The target is an HPr domain-containing protein from Lachnospiraceae.

Target sequence: METVKISIPDSEAVNDFVNKTSSFSFDLNLGRGSRIVDAKSFLGVLFLGIGNVCDLSAPKEYMHLVEEKLGEYVVKSASKAS

Starting antibody Fv, numbered sequentially along each chain (H: heavy, L: light, target residues unprefixed): VH: QVQLQESGPGLVKPSETLSLTCTVSGGSISNIFYSWGWIRQPPGKGLEWIGSIFPTGRASYNPSLKSRVTISVDTSKNQFSLKMNSMTAADTAVYYCARMEYSESEYDPGEIINKIDYWGQGTLVTVSS VL: QSALTQPPSVSGAPGQRVAISCTGSSANSGFGYSTHWYQQLPRTAPKLLIYGNTKRPSGVPDRFSGSQSGTSASLVITGLQPEDEADYFCQSLDSDNIIAVFGTGTKVTVL

The predicted pose of the binder on its target:
């Protein structure tokens, strides 16, 4: 499992995010601290994800699909020099 | 203090479409942690959940009814509605609108507590020639 | 079919204890979440009685109590009173489709 940082800004974005995660055939998890929810769960993402930076986890072999489809939610770190 | 009131026809002919509206007062329909649902009860029988909708437009439906049911929400009017196509005598029932509240358990992290905390008074819909 | 199973009826004399079971259907897996209970008095809309398996909303007497163990939930009425004669429904949330699943209903008769 690999992890990418994501941010979901509001309730409309939760709906779009979950529509996209639900399209995948593999499991995805959304985490914040010690809390982990199914990233395909509307209620789980709603209660965990709005206004927070979260860890989206997926199998390494599928992470490129995740970043392609959910790229708008991926957090670009200000501390990461190119 | 929240009140829900169903409105619509009490009589529908077979094969026609039922259209009901629920008007919400004493509270806003736009809170994302509430969904707004329709439930029916045939005379002398149990409760059947038809479907519900969040203010975002995200709807969920009873799989047995999904092919002929549409629920919509109008947050500017504080209303939500039910359309059910192809009505038959088996669809004769009292139709309730309801609010479902979602919260997270403070004792079991990740557990969602749902409940239907407000019900309309119900409206009888009879399907008859 | 997507219903939680309840006994069709239970009865008791005033002051007695009655219990109502609610069990999940394999077709719905209806016990993935907390169980709630509703009281429906004759010719009225249902009213929330117990939520989150065990919690009473304000105004519900403590003679009503709920519990859950495994795939089964229970509503208990102690000190049964004539006004408790009603239909009682359990309800759970079914999985990731945000579907409310009701029990088949139990009529409580006070003798």
């Amino acid at each position: 499992m690999e992890t990418v940082k994501i941010s979901i800004p509001d309730s409309e974005a939760v709906n779009d995010f979950v529509n996209k995660t639900s399209s995948f055939s593999f499991d995805l998890n959304l985490g914040r601290g010690s809390r982990i929810v199914d990233a395909k769960s509307f209620l789980g993402v709603l209660f965990l994800g709005i206004g927070n930076v979260c860890d989206l986890s997926a199998p390494k072999e599928y992470m490129h699909l995740v970043e392609e489809k959910l790229g708008e939610y991926v957090v670009k770190s200000a501390s990461k020099a190119s | 203090q929240v009140q829900l009131q169903e409105s619509g026809p009490g009589l529908v002919k077979p094969s026609e479409t039922l259209s009901l509206t629920c008007t919400v007062s004493g509270g806003s329909i736009s809170n994302i942690f509430y969904s707004w649902g329709w439930i029916r009860q045939p005379p002398g029988k149990g409760l059947e959940w038809i479907g519900s909708i969040f203010p975002t437009g995200r709807a969920s439906y009873n799989p047995s009814l999904k092919s002929r049911v549409t629920i919509s929400v109008d947050t500017s009017k504080n209303q939500f509605s039910l359309k059910m196509n192809s009505m038959t005598a088996a669809d004769t029932a009292v139709y309730y609108c309801a609010r479902m509240e979602y919260s997270e358990s403070e004792y079991d992290p990740g557990e969602i507590i749902n409940k239907i905390d407000y019900w309309g008074q119900g409206t009888l819909v009879t399907v008859s020639s | 079919q997507s219903a939680l199973t309840q006994p069709p009826s239970v009865s008791g004399a005033p002051g007695q204890r009655v219990a109502i079971s609610c069990t999940g259907s394999s077709a719905n897996s209806g016990f993935g979440y907390s169980t709630h209970w509703y009281q429906q008095l004759p010719r009225t809309a249902p009213k929330l009685l117990i939520y989150g398996n065990t919690k009473r909303p304000s105004g519900v007497p403590d003679r009503f109590s709920g519990s859950q163990s495994g795939t089964s939930a229970s509503l208990v009425i102690t000190g049964l009173q004539p006004e408790d004669e009603a239909d009682y429904f359990c309800q759970s949330l079914d999985s990731d489709n945000i579907i409310a699943v009701f029990g088949t209903g139990t009529k409580v008769t006070v003798l």

Every structure and change in binding described here is a computer prediction, not a laboratory measurement.

## Mutant 1: glutamine in CDR-H3

Does S to Q at position H:103 improve the fit with the target?

Result: No, predicted binding is about the same. Serine only grazes the target's F47, and the longer glutamine does no more. The starting design remains the parent sequence, the best so far and the base for the next mutant.

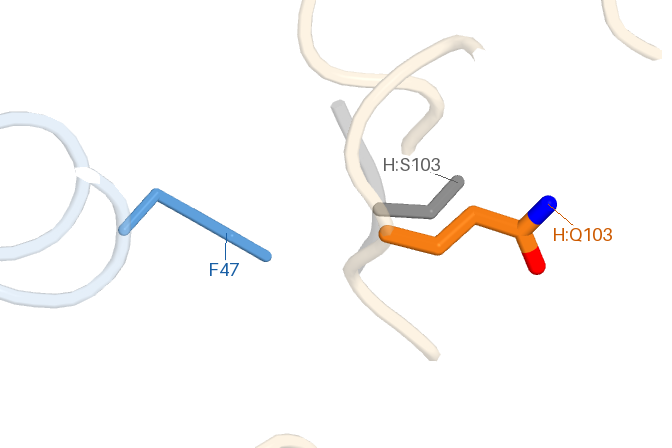
S to Q at H:103 beside F47, with the old side chain gray, the new one orange and target residues blue. These views use one predicted model apiece and draw its polar contacts as dashes; the text counts only contacts that most of the models share.

## Mutant 2: leucine and methionine

Would Y to L at position H:102, together with G to M at position L:32, help or hurt the interaction?

Result: Hurt, according to the prediction. H:Y102 rests against the target's L43 and F47, while L:G32 has no stable contact. The mutant cannot be placed reliably on the target. Losing the aromatic ring is a plausible cause, but the two substitutions cannot be separated here, and neither is kept.

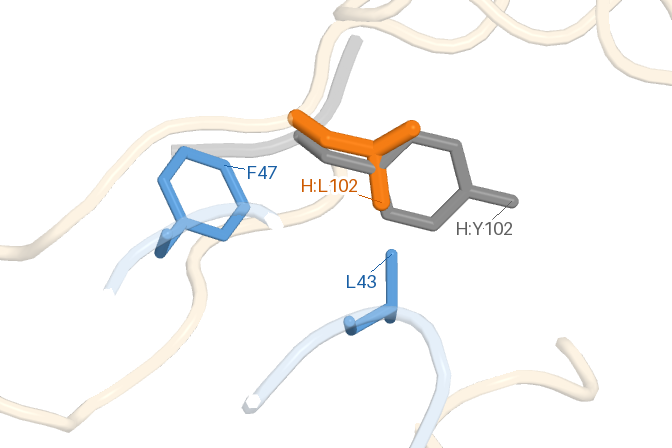
Y to L at H:102, with the target's L43 and F47.

## Mutant 3: alanine in CDR-H1

How does binding shift, if at all, with I to A at position H:32?

Result: Predicted binding shifts upward. Isoleucine sits against the target's S11 and L46, which alanine only brushes, but H:T56 in CDR-H2 gains a contact with E12. Trimming the side chain may let the neighboring loop settle closer to the target. H:A32 joins the parent sequence.

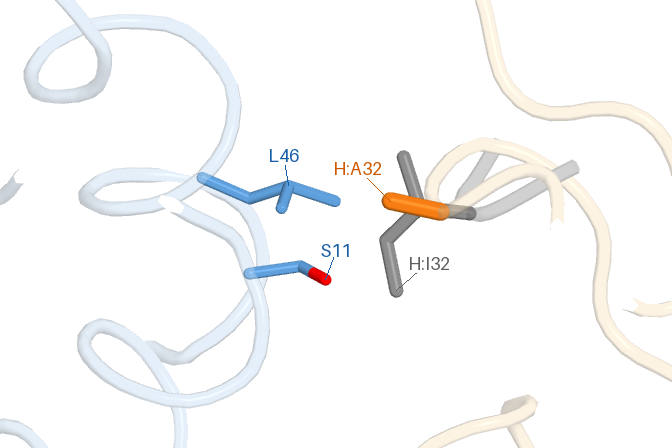
I to A at H:32, with the target's S11 and L46.

## Mutant 4: glutamine with H:A32

With H:A32 in place, does S to Q at position H:103 improve complementarity?

Result: No, modelled binding is essentially unchanged. Either side chain still only skims F47, so the altered CDR-H1 appears to open no new opportunity here. Serine stays.

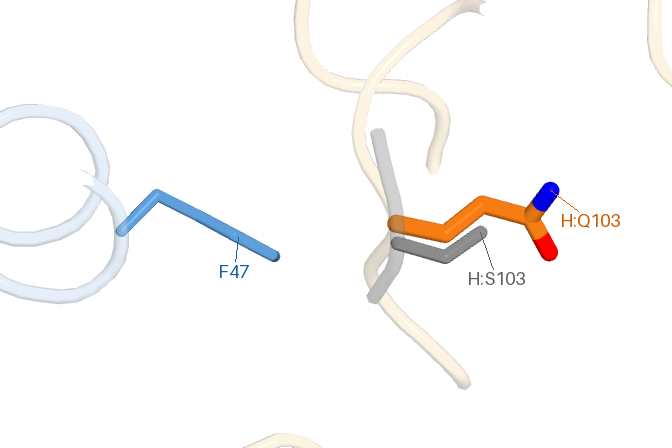
S to Q at H:103, next to the target's F47.

## Mutant 5: asparagine in CDR-H3

Would G to N at position H:110 help or hurt?

Result: Neither, really, in the prediction. Glycine has a faint contact with R35, on a strand of the target, and asparagine makes no lasting contact at all. That touch seems to count for little, and the parent sequence is unchanged.

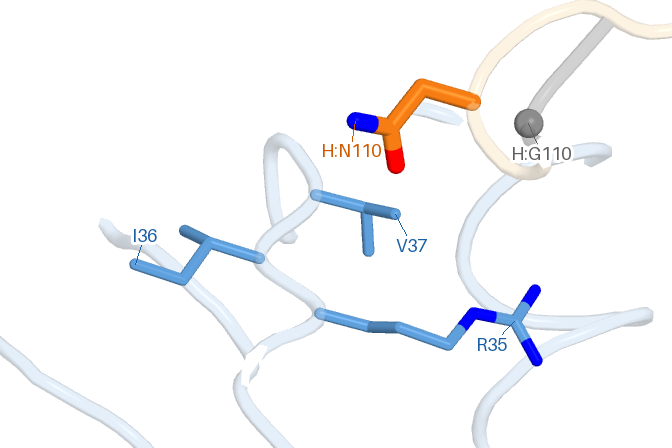
G to N at H:110, with the target's R35, I36 and V37.

## Mutant 6: proline and serine in CDR-L3

What happens to binding with S to P at position L:95 and N to S at position L:97?

Result: It is predicted to rise. L:S95 has no steady contact, whereas proline lightly touches the target's S41 and L43. Position L:97 gives up its slight contact with L43, and nearby L:I98 now reaches F42 as well as L43.

Proline restricts the backbone and may hold the loop so that L:I98 meets more hydrophobic surface, although neither substitution can be credited alone. Both enter the parent sequence.

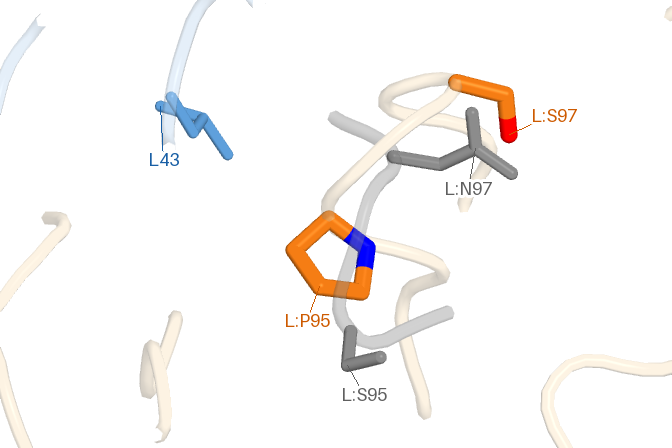
S to P at L:95 and N to S at L:97, with the target's L43.

## Mutant 7: glutamate and glycine

Do F to E at position H:33 and S to G at position H:103 improve the interface?

Result: No, computed binding is far worse. In the parent, H:F33 lies against L46 and F47, and H:S103 grazes F47. The mutant has no dependable bound arrangement. A charge facing hydrophobic side chains could be costly, and so could a more flexible CDR-H3. The pair is discarded.

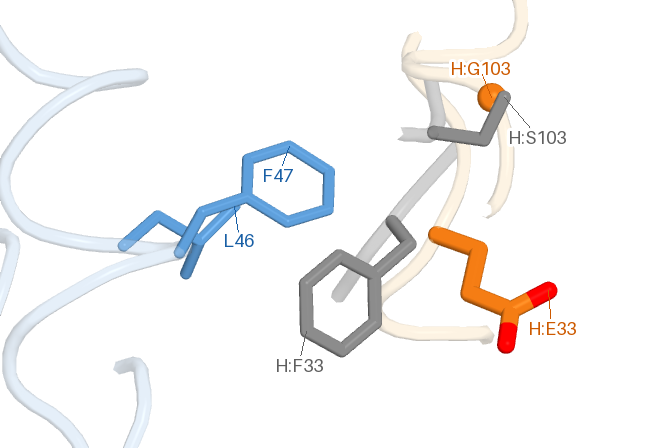
F to E at H:33 and S to G at H:103, laid onto the parent's pose with the target's L46 and F47.

## Mutant 8: aspartate in CDR-L3

Would L to D at position L:93 strengthen or weaken the interaction?

Result: It is expected to weaken it. Leucine only just reaches the target's L43. Aspartate loses that touch, and L:I98 also loses its contact with F42. This suggests that L:L93 helps support the loop in a way a short, charged side chain cannot. Leucine stays.

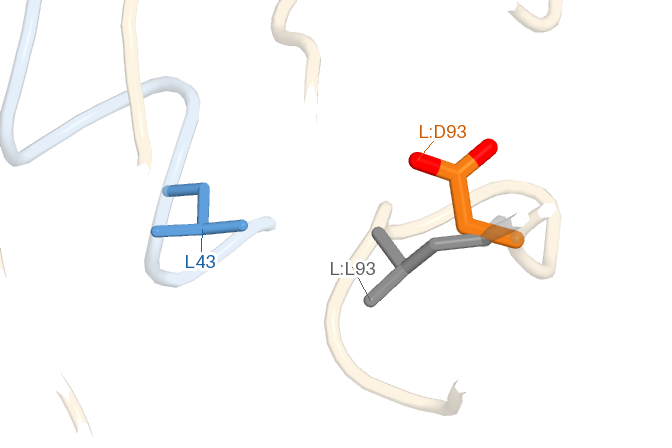
L to D at L:93, beside the target's L43.

## Mutant 9: valine in CDR-H3

Which way does binding move, if either, with Y to V at position H:102?

Result: Predicted binding moves sharply downward. Tyrosine spans L43 and F47 on a target helix, and with valine no convincing complex emerges. A small, branched side chain probably cannot cover that surface. This also supports the idea that losing the ring contributes to the decline in mutant 2. Tyrosine is retained.

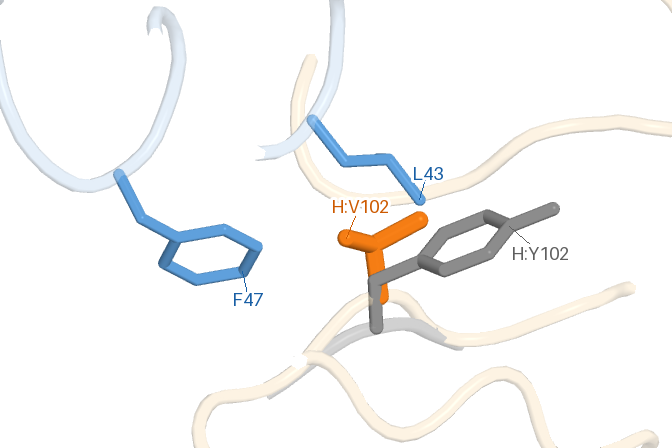
Y to V at H:102, laid onto the parent's pose with the target's L43 and F47.

## Mutant 10: glycine in CDR-H3

Does S to G at position H:103, on its own, improve the fit?

Result: No, modelled binding worsens greatly, and the antibody's placement becomes uncertain. Serine's marginal contact with F47 does not explain so large a loss. Since glutamine is tolerated, glycine's backbone freedom may be unsettling the loop that presents H:Y102.

This substitution alone could account for mutant 7, leaving the effect of glutamate at H:33 unresolved. The parent sequence keeps serine.

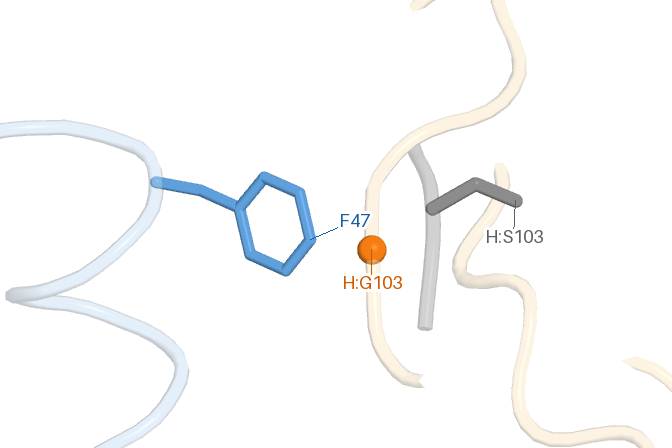
S to G at H:103, laid onto the parent's pose with the target's F47.

## Mutant 11: glutamine at H:112

Would I to Q at position H:112 help or hurt the interaction?

Result: Hurt, and by a large predicted margin. Isoleucine presses against F47, while the glutamine mutant has no trustworthy pose. A polar amide is probably a poor replacement for branched hydrocarbon in the cluster around that ring. Isoleucine stays.

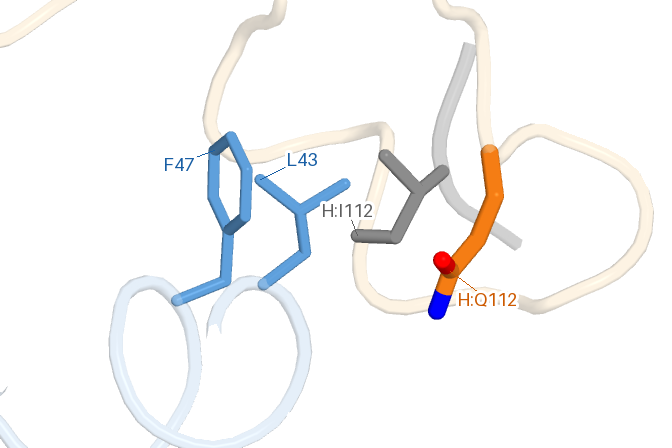
I to Q at H:112, laid onto the parent's pose with the target's L43 and F47.

## Mutant 12: lysine and histidine

How does binding respond to T to K at position H:56 combined with Y to H at position H:102?

Result: It drops steeply in the prediction. In the parent, H:T56 contacts E12 and N15, and H:Y102 covers L43 and F47. The mutant docks differently: H:K56 hydrogen bonds to the backbone of E68, and H:H102 forms a backbone-to-backbone hydrogen bond with K76.

These bonds apparently do not make up for the original contacts. Either the long, charged lysine or the smaller, more polar ring could be responsible, and neither is carried forward.

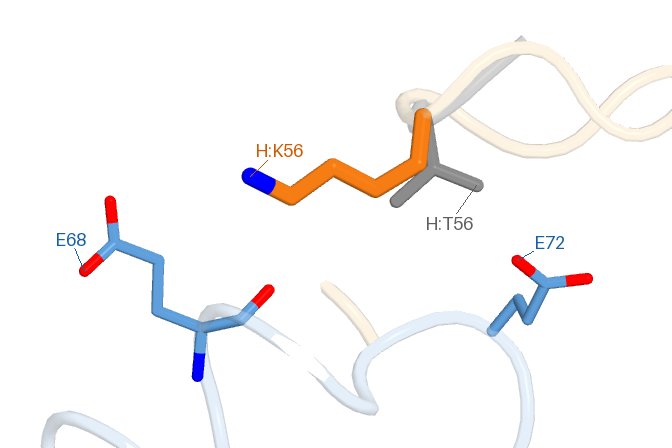
T to K at H:56, with the parent laid onto the mutant's pose near the target's E68 and E72.

## Mutant 13: serine in CDR-H2

Does R to S at position H:58 improve complementarity?

Result: No, binding is predicted to be much weaker. Arginine hydrogen bonds to the side chains of N15 and N19 and to the backbone of N15, while also lying against N15, V18 and F42. With serine, no reliable complex is found. It is presumably too short to replace either arginine's polar tip or its long stem, so arginine remains.

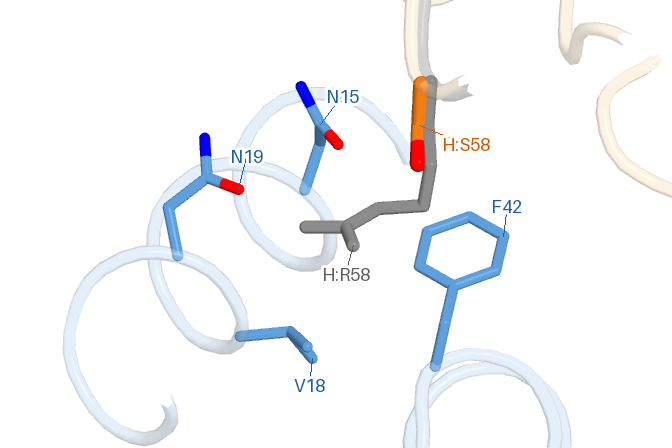
R to S at H:58, laid onto the parent's pose with the target's N15, V18, N19 and F42.

## Mutant 14: valine in CDR-H2

Would T to V at position H:56 help or hurt?

Result: Help, the prediction says. Threonine sits against E12 and N15, and valine keeps both contacts while adding S11 and F42. The two side chains have nearly the same shape, but valine carries a methyl in place of the hydroxyl, which likely suits the nonpolar ring of F42. H:V56 becomes part of the parent sequence.

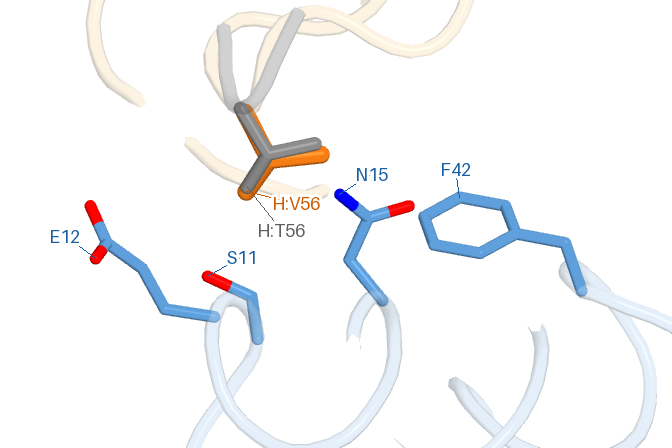
T to V at H:56, with the target's S11, E12, N15 and F42.

## Mutant 15: glutamine with H:V56

Now that H:V56 is present, does binding shift with S to Q at position H:103?

Result: Computed binding hardly shifts. Glutamine, like serine, only brushes F47. A hydrogen bond appears elsewhere, between L:D96 and the target's S41, but brings no clear overall gain. The substitution is not adopted.

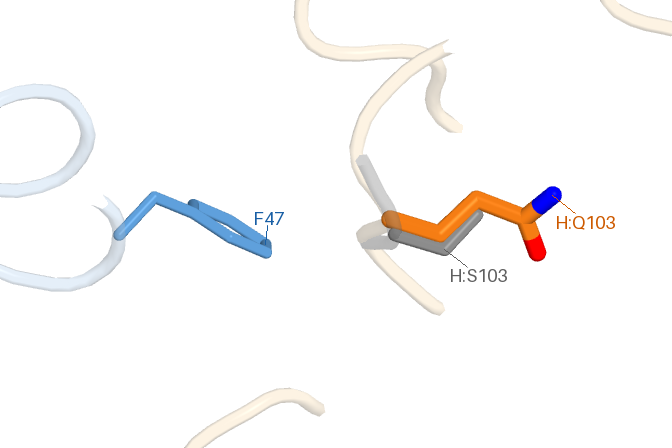
S to Q at H:103, shown with the target's F47.

## Mutant 16: glutamine and proline in CDR-H3

Do S to Q at position H:103 and E to P at position H:104 improve the interface?

Result: No, expected binding stays about level. Position H:103 still grazes F47. Proline preserves the contact that H:E104 makes with F47 but loses its salt bridge to R35. That bridge may contribute little, or a stiffer loop may offset its loss. The parent sequence stands.

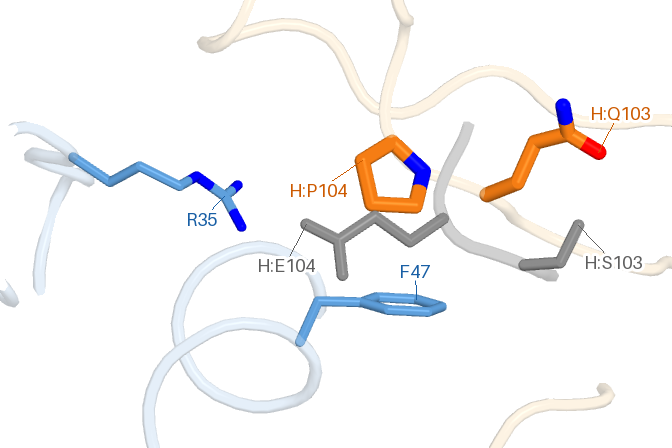
S to Q at H:103 and E to P at H:104, with the target's R35 and F47.

## Mutant 17: proline in CDR-H2

Would F to P at position H:54 strengthen or weaken the interaction?

Result: It is predicted to weaken it severely. Phenylalanine nestles against F42 and L43, and the proline mutant cannot be positioned with confidence. Proline both removes the aromatic surface and constrains the backbone, and either effect could disrupt this loop's fit. Phenylalanine is kept.

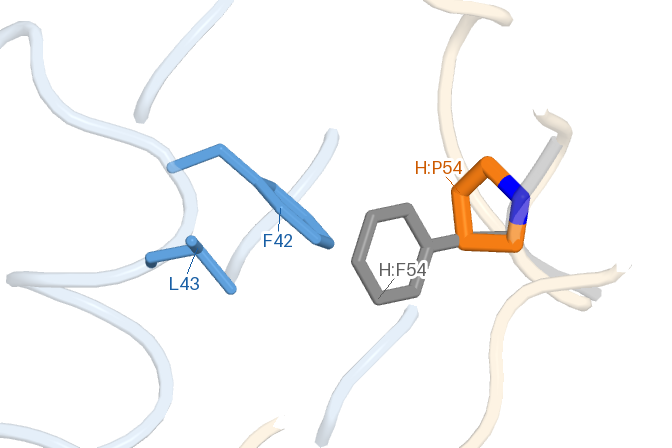
F to P at H:54, laid onto the parent's pose with the target's F42 and L43.

## Mutant 18: isoleucine in CDR-H1

How does binding shift, if at all, with F to I at position H:33?

Result: Modelled binding shifts far downward. Phenylalanine covers both L46 and F47, whereas isoleucine holds on to F47 alone. Being hydrophobic is apparently not enough here, and the ring's reach and flat shape probably matter. The parent sequence keeps H:F33.

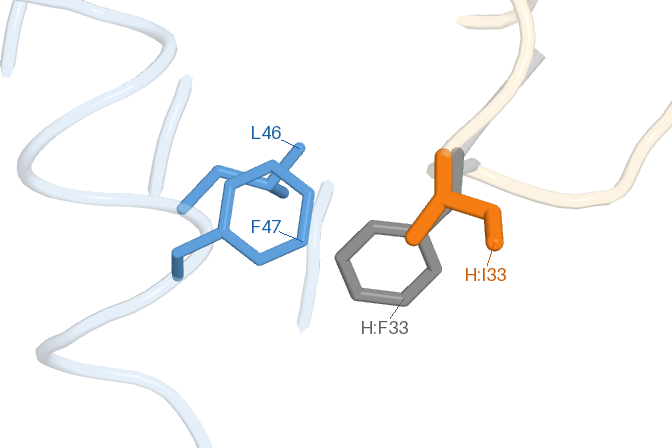
F to I at H:33, with the target's L46 and F47.

## What this target wants from a binder

The best design is mutant 14, which carries I to A at H:32, T to V at H:56, S to P at L:95 and N to S at L:97. Its predicted binding is far better than that of the starting antibody, though confidence in the modelled interface is only moderate.

Final sequence: VH: QVQLQESGPGLVKPSETLSLTCTVSGGSISNAFYSWGWIRQPPGKGLEWIGSIFPVGRASYNPSLKSRVTISVDTSKNQFSLKMNSMTAADTAVYYCARMEYSESEYDPGEIINKIDYWGQGTLVTVSS VL: QSALTQPPSVSGAPGQRVAISCTGSSANSGFGYSTHWYQQLPRTAPKLLIYGNTKRPSGVPDRFSGSQSGTSASLVITGLQPEDEADYFCQSLDPDSIIAVFGTGTKVTVL

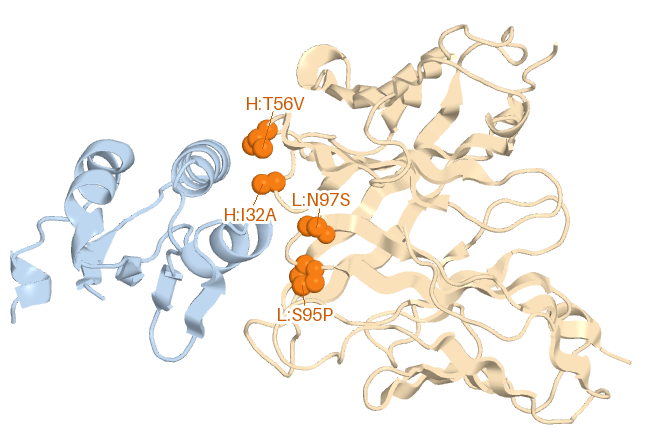
The whole final complex, with the target pale blue, the binder pale orange and the side chains that differ from the start as orange spheres.

The predictions favor a binder that covers the target's helical hydrophobic patch of F42, L43, L46 and F47. Aromatic side chains do much of this work: H:F33 on L46 and F47, H:F54 on F42 and L43, and H:Y102 on L43 and F47. Branched hydrophobic residues complete the cover, with H:I112 on F47 and L:I98 on F42 and L43.

Beside that patch, the predictions favor a long hydrogen bond donor, H:R58, for N15 and N19, and a compact nonpolar valine at H:56. They also prefer alanine to isoleucine at H:32, and a CDR-L3 that combines L:P95 with L:S97. The salt bridge from H:E104 to R35 looks replaceable, at least with proline there and glutamine next door.

The substitutions to avoid, on these predictions, are those that trade the aromatic rings for smaller side chains, shorten H:R58 or make H:I112 polar. Residues that scarcely meet the target need care too: glycine at H:103 and aspartate at L:93 are both disfavored, probably because they disturb the loops that hold the main contacts in place.